Nanobody design against a Cdc6 C-terminal domain-containing protein

The target is a Cdc6 C-terminal domain-containing protein from Thermococcaceae.

Target sequence: MIEKIIQTLVDWGMVPHRQKTKAETIRTITNMLEAIKHEYDGKLPRWELKHFVQRFSRNSGFSERQIYRYINSLRALGFLDDYVELSTGKHYIVLSKRFGSRMLDLYRKYRAWLEE

Starting nanobody, numbered sequentially along the chain: EVQLVESGGRLVRTGGSLRLSCAASGYDSSIKFAGWFRQAPGKEREVVAAISSSGGNTWYADSVKGRFTISRDNAKNTVYLQMNSLKPEDTAVYYCARLYGYITRGDPDASVAYWGQGTQVTVSS

A model of the two together, with the target as the first chain:
């Protein structure tokens, strides 16, 4: 399910990619989101981020710099967010509902414009 | 159910000091932190400071560290924000809030269970 969403966003040019590596971009981003969801229960500890990036760089053949760029794109789109646990001061990268909320807001606004 | 009322916002000069108060009525045992947010005209609301129910844990935004102090008086069910060395960029509506035990950068409001109505702070040159 998430792969189809990522494929659509890549097709729309919302995630920078080279045409020759489009399929690997989709797969890598999908696999990172799935790993955060299922292996980290939606919360990737910030102190584990370097190892996470190294893992997906090795698995995909993309540079670590490119993996960080994909993570930043996911933050900008609202799939990921920065999270601070107040009792400990610890930082995480978390799955976020903001992408879905933004899409729903856009849908409501466009629908209202069509129906005026 | 919790209701929050802020007070103390006013006009002050650059370099001045101001203390905001937030009186609460009601209680919710699942909500462990209180905090202050602010929103300047045309900008997104941002978290300024947070404090645990016991007062033992505090957190501050980088922009206010060393200048602002959050505190609480549990006997009065009141949370305070002491603001020192005020700058024009501190001008905003300040909101008291009750928080779940986290904050997020992309959606600062997401951690808020209860909002106050806001108090205006204006810092003149």
């Amino acid at each position: 399910m998430i792969e189809k969403i990522i494929q659509t966003l890549v097709d729309w040019g919302m995630v920078p990619h080279r045409q020759k590596t489009k399929a690997e971009t989709i797969r890598t981003i999908t696999n990172m989101l799935e790993a955060i969801k299922h292996e980290y229960d939606g919360k990737l500890p910030r102190w584990e981020l370097k190892h996470f990036v190294q893992r997906f760089s090795r698995n995909s053949g993309f540079s670590e710099r490119q993996i960080y760029r994909y993570i930043n794109s996911l933050r900008a789109l609202g799939f990921l967010d920065d999270y601070v646990e107040l009792s400990t001061g610890k930082h995480y990268i978390v799955l976020s509902k903001r992408f879905g909320s933004r899409m729903l807001d856009l849908y409501r606004k466009y629908r209202a414009w069509l129906e005026e | 159910e919790v209701q929050l009322v802020e007070s103390g916002g006013r006009l002050v000069r650059t370099g001045g000091s101001l203390r905001l108060s937030c009186a609460a009525s009601g209680y919710d045992s699942s909500i462990k932190f209180a905090g202050w947010f602010r929103q300047a005209p045309g900008k997104e609301r941002e978290v300024v400071a947070a404090i645990s129910s016991s007062g033992g844990n505090t957190w501050y935004a980088d922009s206010v560290k060393g200048r602002f102090t959050i505190s609480r008086d549990n006997a009065k069910n009141t949370v305070y924000l002491q603001m020192n060395s005020l700058k024009p960029e501190d001008t905003a509506v300040y909101y008291c809030a009750r928080l779940y035990g986290y904050i997020t950068r992309g959606d600062p409001d997401a951690s808020v269970a209860y909002w106050g109505q806001g108090t205006q702070v204006t810092v003149s040159s």

All structures and binding outcomes here are predictions from a model of the interface, not measurements.

Trial 1 makes the replacements Phe33Tyr/Arg105Ile in the nanobody. Phe33, in CDR1, rests against target Leu86 and Ser87, while Arg105, in CDR3, shares a backbone hydrogen bond with target Asp82. The variant ranks better and becomes the template, the design on which further replacements are made. Tyr33 keeps the Leu86 contact, Ile105 keeps the bond and adds packing against Asp82, and the backbone of binder Asp107 now bonds to target Asp81. A snugger CDR3 may explain the gain, though neither replacement is tested alone.

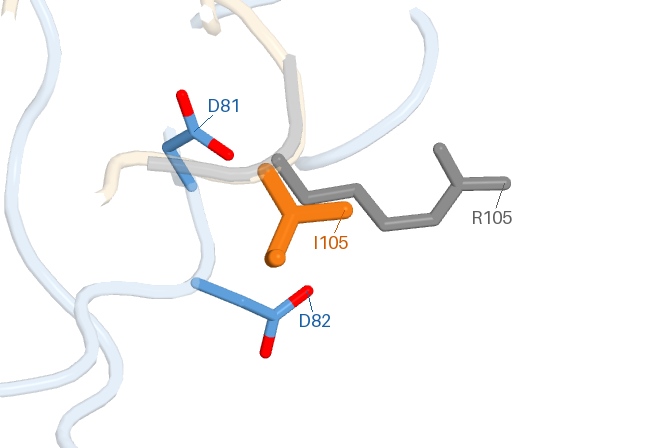
Arg105Ile, with the old side chain in gray, the new one in orange, and target Asp81 and Asp82 in blue. Here and below, any dashes link polar atoms that lie close in one sampled model; the text goes by what most predictions agree on, which may be fewer bonds.

Trial 2 tests Ile103Val/Thr104Ala/Ile105Val in CDR3. Ile103 and Ile105 lie against target Val84 and Asp82, respectively, and pair with their backbones; Thr104 touches target Tyr83. Predicted affinity falls, and the template stays. The backbone bonds survive, but Val103 shifts to target Leu86 and Ala104 loses Tyr83. The smaller side chains probably bury less surface.

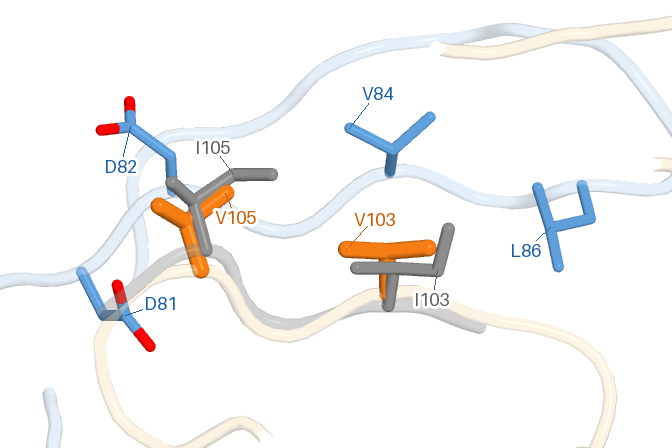
Ile103Val and Ile105Val beside target Asp81, Asp82, Val84 and Leu86.

Trial 3 is Gly101Gln, at a CDR3 glycine whose backbone bonds to that of target Leu86. The variant underperforms in silico and is dropped. That bond persists, but the one from binder Asp107 to target Asp81 disappears. Glycine may allow a loop shape that a side chain disturbs.

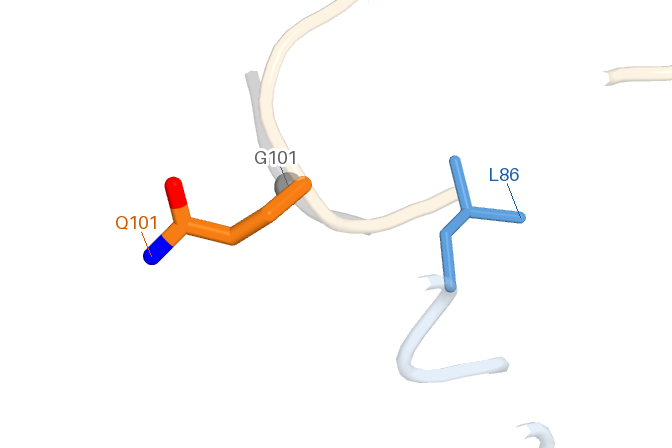
Gly101Gln next to target Leu86.

Trial 4 combines Tyr33Lys/Asp107Tyr. Tyr33 leans on target Leu86, and the Asp107 backbone bonds to target Asp81. The predicted effect is strongly negative, so neither is kept. Lys33 still reaches Leu86, while Tyr107 retains the bond and adds contact with target Arg98. These contacts do not explain the loss, although a charge beside the nonpolar leucine could be costly.

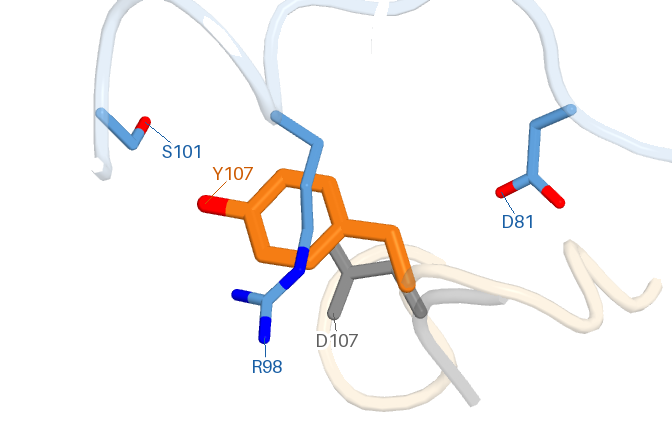
Asp107Tyr with target Asp81, Arg98 and Ser101.

Trial 5 introduces Leu99Arg/Tyr100Phe in CDR3. Leu99 sits against target Leu86, which Tyr100 only grazes. This is a poorer predicted binder, and the template holds. Both new residues make only marginal contact with Leu86, so lost nonpolar packing at position 99 is a plausible cause.

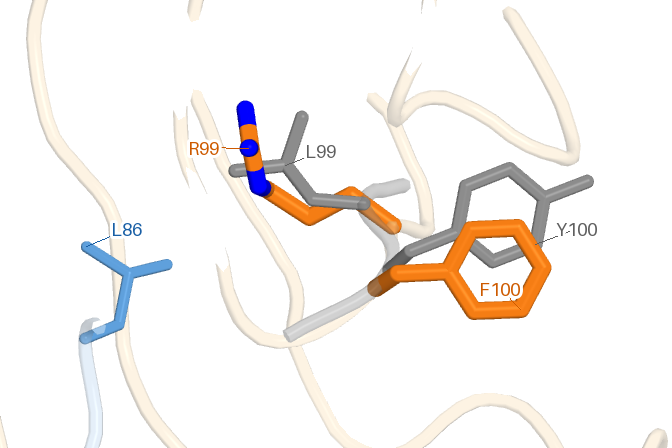
Leu99Arg and Tyr100Phe near target Leu86.

Trial 6 makes Tyr33Asn/Ile103Leu, where the old side chains meet target Leu86 and Val84, respectively. The pair ranks worse and is set aside. Asn33 still touches Leu86, and Leu103 keeps the backbone bond to Val84 but not the packing. Binder Ala50 loses Leu86 and binder Asp107 loses its bond to target Asp81, suggesting a looser fit despite a new bond from binder Asn57 to the Leu86 backbone.

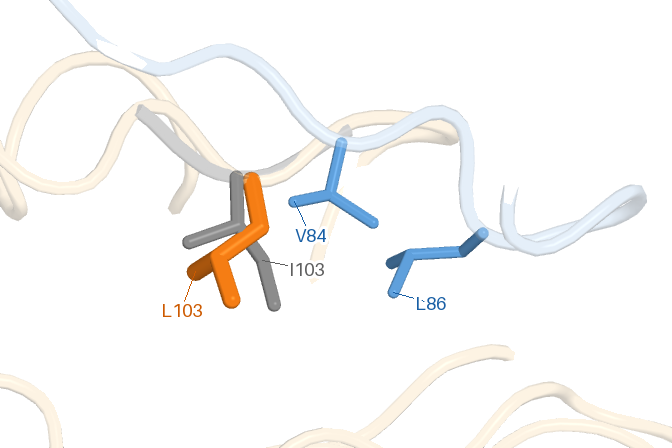
Ile103Leu with target Val84 and Leu86.

Trial 7 tests Gly101Lys/Gly106Asn/Asp107Asn. All three old residues hydrogen bond through their backbones: Gly101 to target Leu86, Gly106 to target Asp81 and Arg98, and Asp107 to Asp81. Predicted affinity falls sharply, leaving the template unchanged. Lys101 keeps its bond, Asn106 adds contacts with Asp81, and Asn107 trades its bond for packing against Arg98. Trial 3 suggests that losing Gly101 contributes, but the contacts do not account for so large a drop.

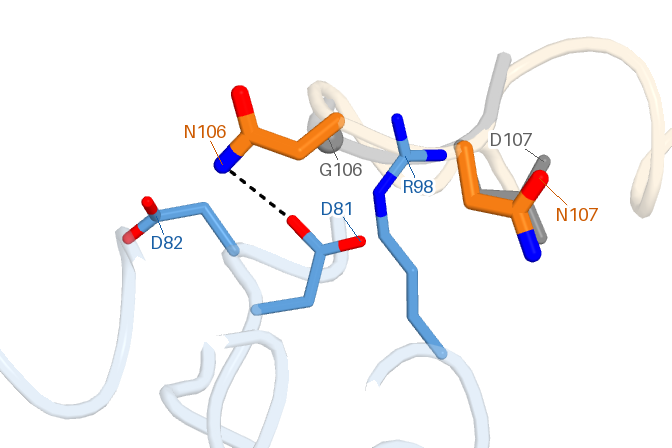
Gly106Asn and Asp107Asn beside target Asp81, Asp82 and Arg98.

Trial 8 pairs Ile103Met/Gly106His. Ile103 holds target Val84 by backbone and side chain, and Gly106 bonds to target Asp81 and Arg98. The variant ranks far worse and is discarded. It cannot be placed reliably on the target. A poor fit of flexible methionine or bulky histidine is possible, but their effects cannot be separated.

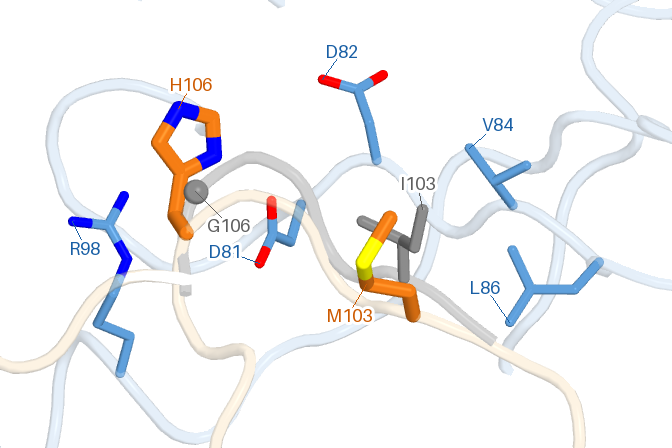
Ile103Met and Gly106His with target Asp81, Asp82, Val84, Leu86 and Arg98.

Trial 9 is Thr104Leu, at a residue lying against target Tyr83. Predicted affinity rises, and this becomes the template. Leu104 contacts both Tyr83 and target Asp81. The larger, nonpolar side chain probably covers the aromatic ring and its surroundings more fully than threonine does.

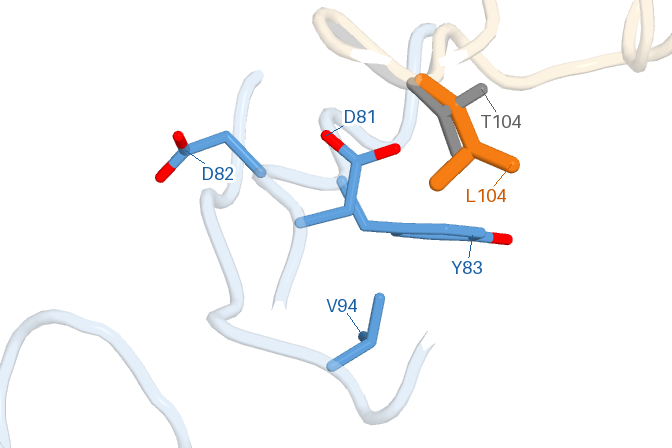
Thr104Leu among target Asp81, Asp82, Tyr83 and Val94.

Trial 10 brings in Tyr100Lys/Ile103Asp/Leu104Tyr. Tyr100 skims target Leu86; Ile103 now rests on Leu86 while bonding to target Val84; Leu104 covers target Asp81 and Tyr83. The result is a much poorer predicted binder and is not kept. The model finds no dependable binding arrangement. Placing a charged aspartate against nonpolar residues is one likely cause.

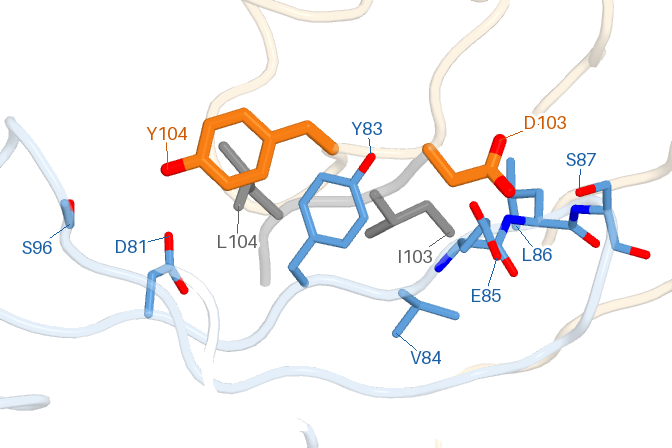
Ile103Asp and Leu104Tyr, overlaid on the template's pose, near target Asp81, Tyr83, Val84 and Leu86.

Trial 11 makes Ala50Thr/Gly106Arg. Ala50, in CDR2, touches target Leu86, and the Gly106 backbone bonds to target Asp81 and Arg98. Predicted affinity is essentially unchanged, so the template stays. Thr50 keeps its contact. Arg106 forms a salt bridge with target Asp82 and lies along target Arg75, Asp81 and Arg98. Repulsion from Arg75 may offset these gains, or Thr50 may carry a cost.

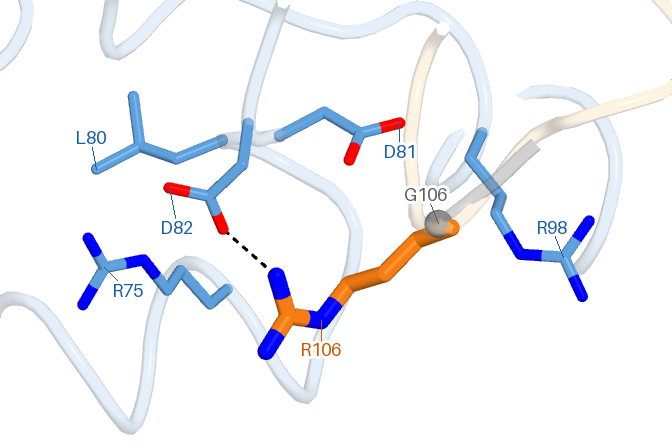
Gly106Arg among target Arg75, Leu80, Asp81, Asp82 and Arg98.

Trial 12 tests Lys32Gly/Ser53Arg/Leu104Arg. Lys32 in CDR1 and Ser53 in CDR2 have no lasting target contact, whereas Leu104 lies on target Asp81 and Tyr83. The predicted effect is negative, and the template remains. Gly32 and Arg53 also stay out of the interface, while Arg104 swaps the packing for a salt bridge with Asp81. That charge pair seems a poor substitute for covering Tyr83, though the other replacements could act indirectly.

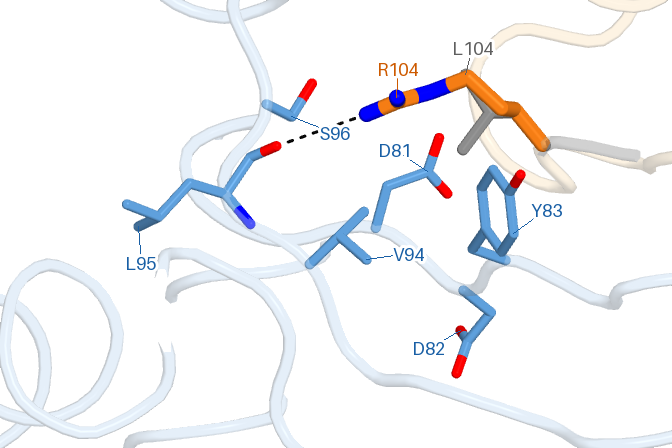
Leu104Arg near target Asp81, Asp82, Tyr83 and Val94.

Trial 13 combines Gly101Val/Ile103Ser. The old residues pair with the backbones of target Leu86 and Val84, respectively, and the Ile103 side chain meets Leu86. The variant underperforms badly in silico and is dropped. Its position on the target is uncertain. Valine may restrict the loop, while serine would remove nonpolar bulk.

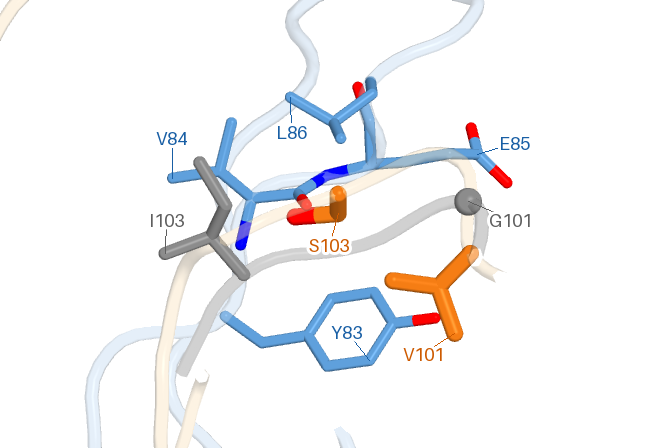
Gly101Val and Ile103Ser, overlaid on the template's pose, with target Tyr83, Val84, Glu85 and Leu86.

Trial 14 is Asn57Arg, at a CDR2 residue that only brushes target Leu86 and Ser87. It ranks about level with the template and is not adopted. Arg57 lies against target Ser87 and Thr88 and bonds to their backbones. The cost of ordering and desolvating a long side chain may cancel the benefit.

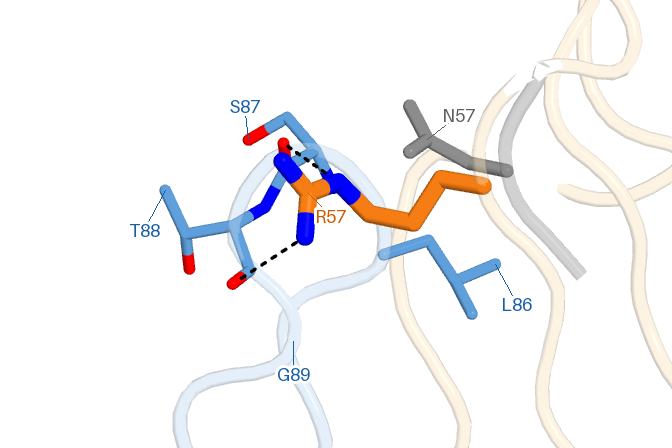
Asn57Arg beside target Leu86, Ser87, Thr88 and Gly89.

Trial 15 introduces Leu99Ile/Tyr100Arg/Gly106Arg. In this template Leu99 and Tyr100 scarcely reach target Leu86, and Gly106 bonds to target Asp81 and Arg98. The variant outperforms the template in silico and takes its place. Ile99 now presses against Leu86, while Arg100 stays peripheral. Arg106 lies against Asp81 and the like-charged target Arg75, keeping its backbone bond only to Asp81, and the binder's Ile105 backbone also bonds to Asp81. Since trial 11 included Gly106Arg without a gain, packing at position 99 is a plausible contributor, but no replacement is isolated.

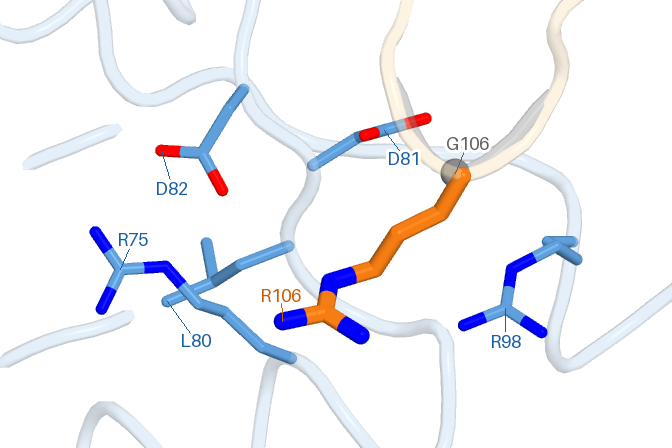
Gly106Arg with target Arg75, Leu80, Asp81, Asp82 and Arg98.

Trial 16 makes Ile103Arg, where isoleucine bonds to the backbone of target Val84 and touches target Leu86. Predicted affinity falls steeply, and the template stands. No trustworthy complex emerges, probably because a long, charged side chain suits this nonpolar spot poorly.

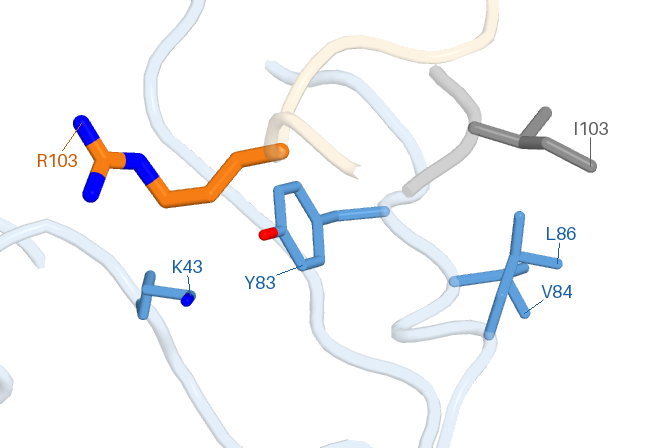
Ile103Arg, overlaid on the template's pose, near target Lys43, Tyr83, Val84 and Leu86.

The best design is the template from trial 15, which carries Phe33Tyr/Leu99Ile/Tyr100Arg/Thr104Leu/Arg105Ile/Gly106Arg. It ranks far better than the starting nanobody, and its interface is predicted with confidence.

Final sequence: EVQLVESGGRLVRTGGSLRLSCAASGYDSSIKYAGWFRQAPGKEREVVAAISSSGGNTWYADSVKGRFTISRDNAKNTVYLQMNSLKPEDTAVYYCARIRGYILIRDPDASVAYWGQGTQVTVSS

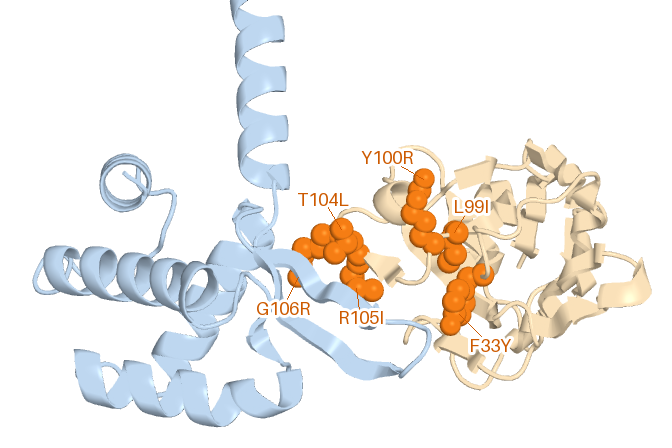
The whole final complex, with the target in pale blue, the binder in pale orange and the side chains that differ from the start as orange spheres.

The predictions favor a binder whose CDR3 runs along the target's strand and into the adjoining loop, with binder Gly101, Ile103 and Ile105 pairing backbone to backbone with target Leu86, Val84 and Asp82. The Leu86 side chain is enclosed by aromatic and aliphatic binder residues: Tyr33, Ala50, Trp59, Ile99 and Ile103. Target Tyr83 is covered by binder Tyr102 and Leu104, and that leucine is the only replacement predicted to help on its own. At the ends of the site, the backbones of binder residues 105 to 107 bond to target Asp81, and binder Tyr33 and Asn57 bond to the backbone of target Ser87.

On the binder, the predictions favor glycine at 101, isoleucine at 103 and leucine at 104. Less certainly, because the evidence comes from combined replacements, they favor an aromatic residue at 33 and isoleucine at 99 and 105. Arginine is tolerated at 57, 100 and 106. They disfavor charge at 103, and probably also charge at 33, 99 and 104 or smaller side chains across 103 to 105. Added salt bridges and side-chain hydrogen bonds do not reliably raise predicted affinity; close nonpolar packing around intact backbone pairing is the better guide.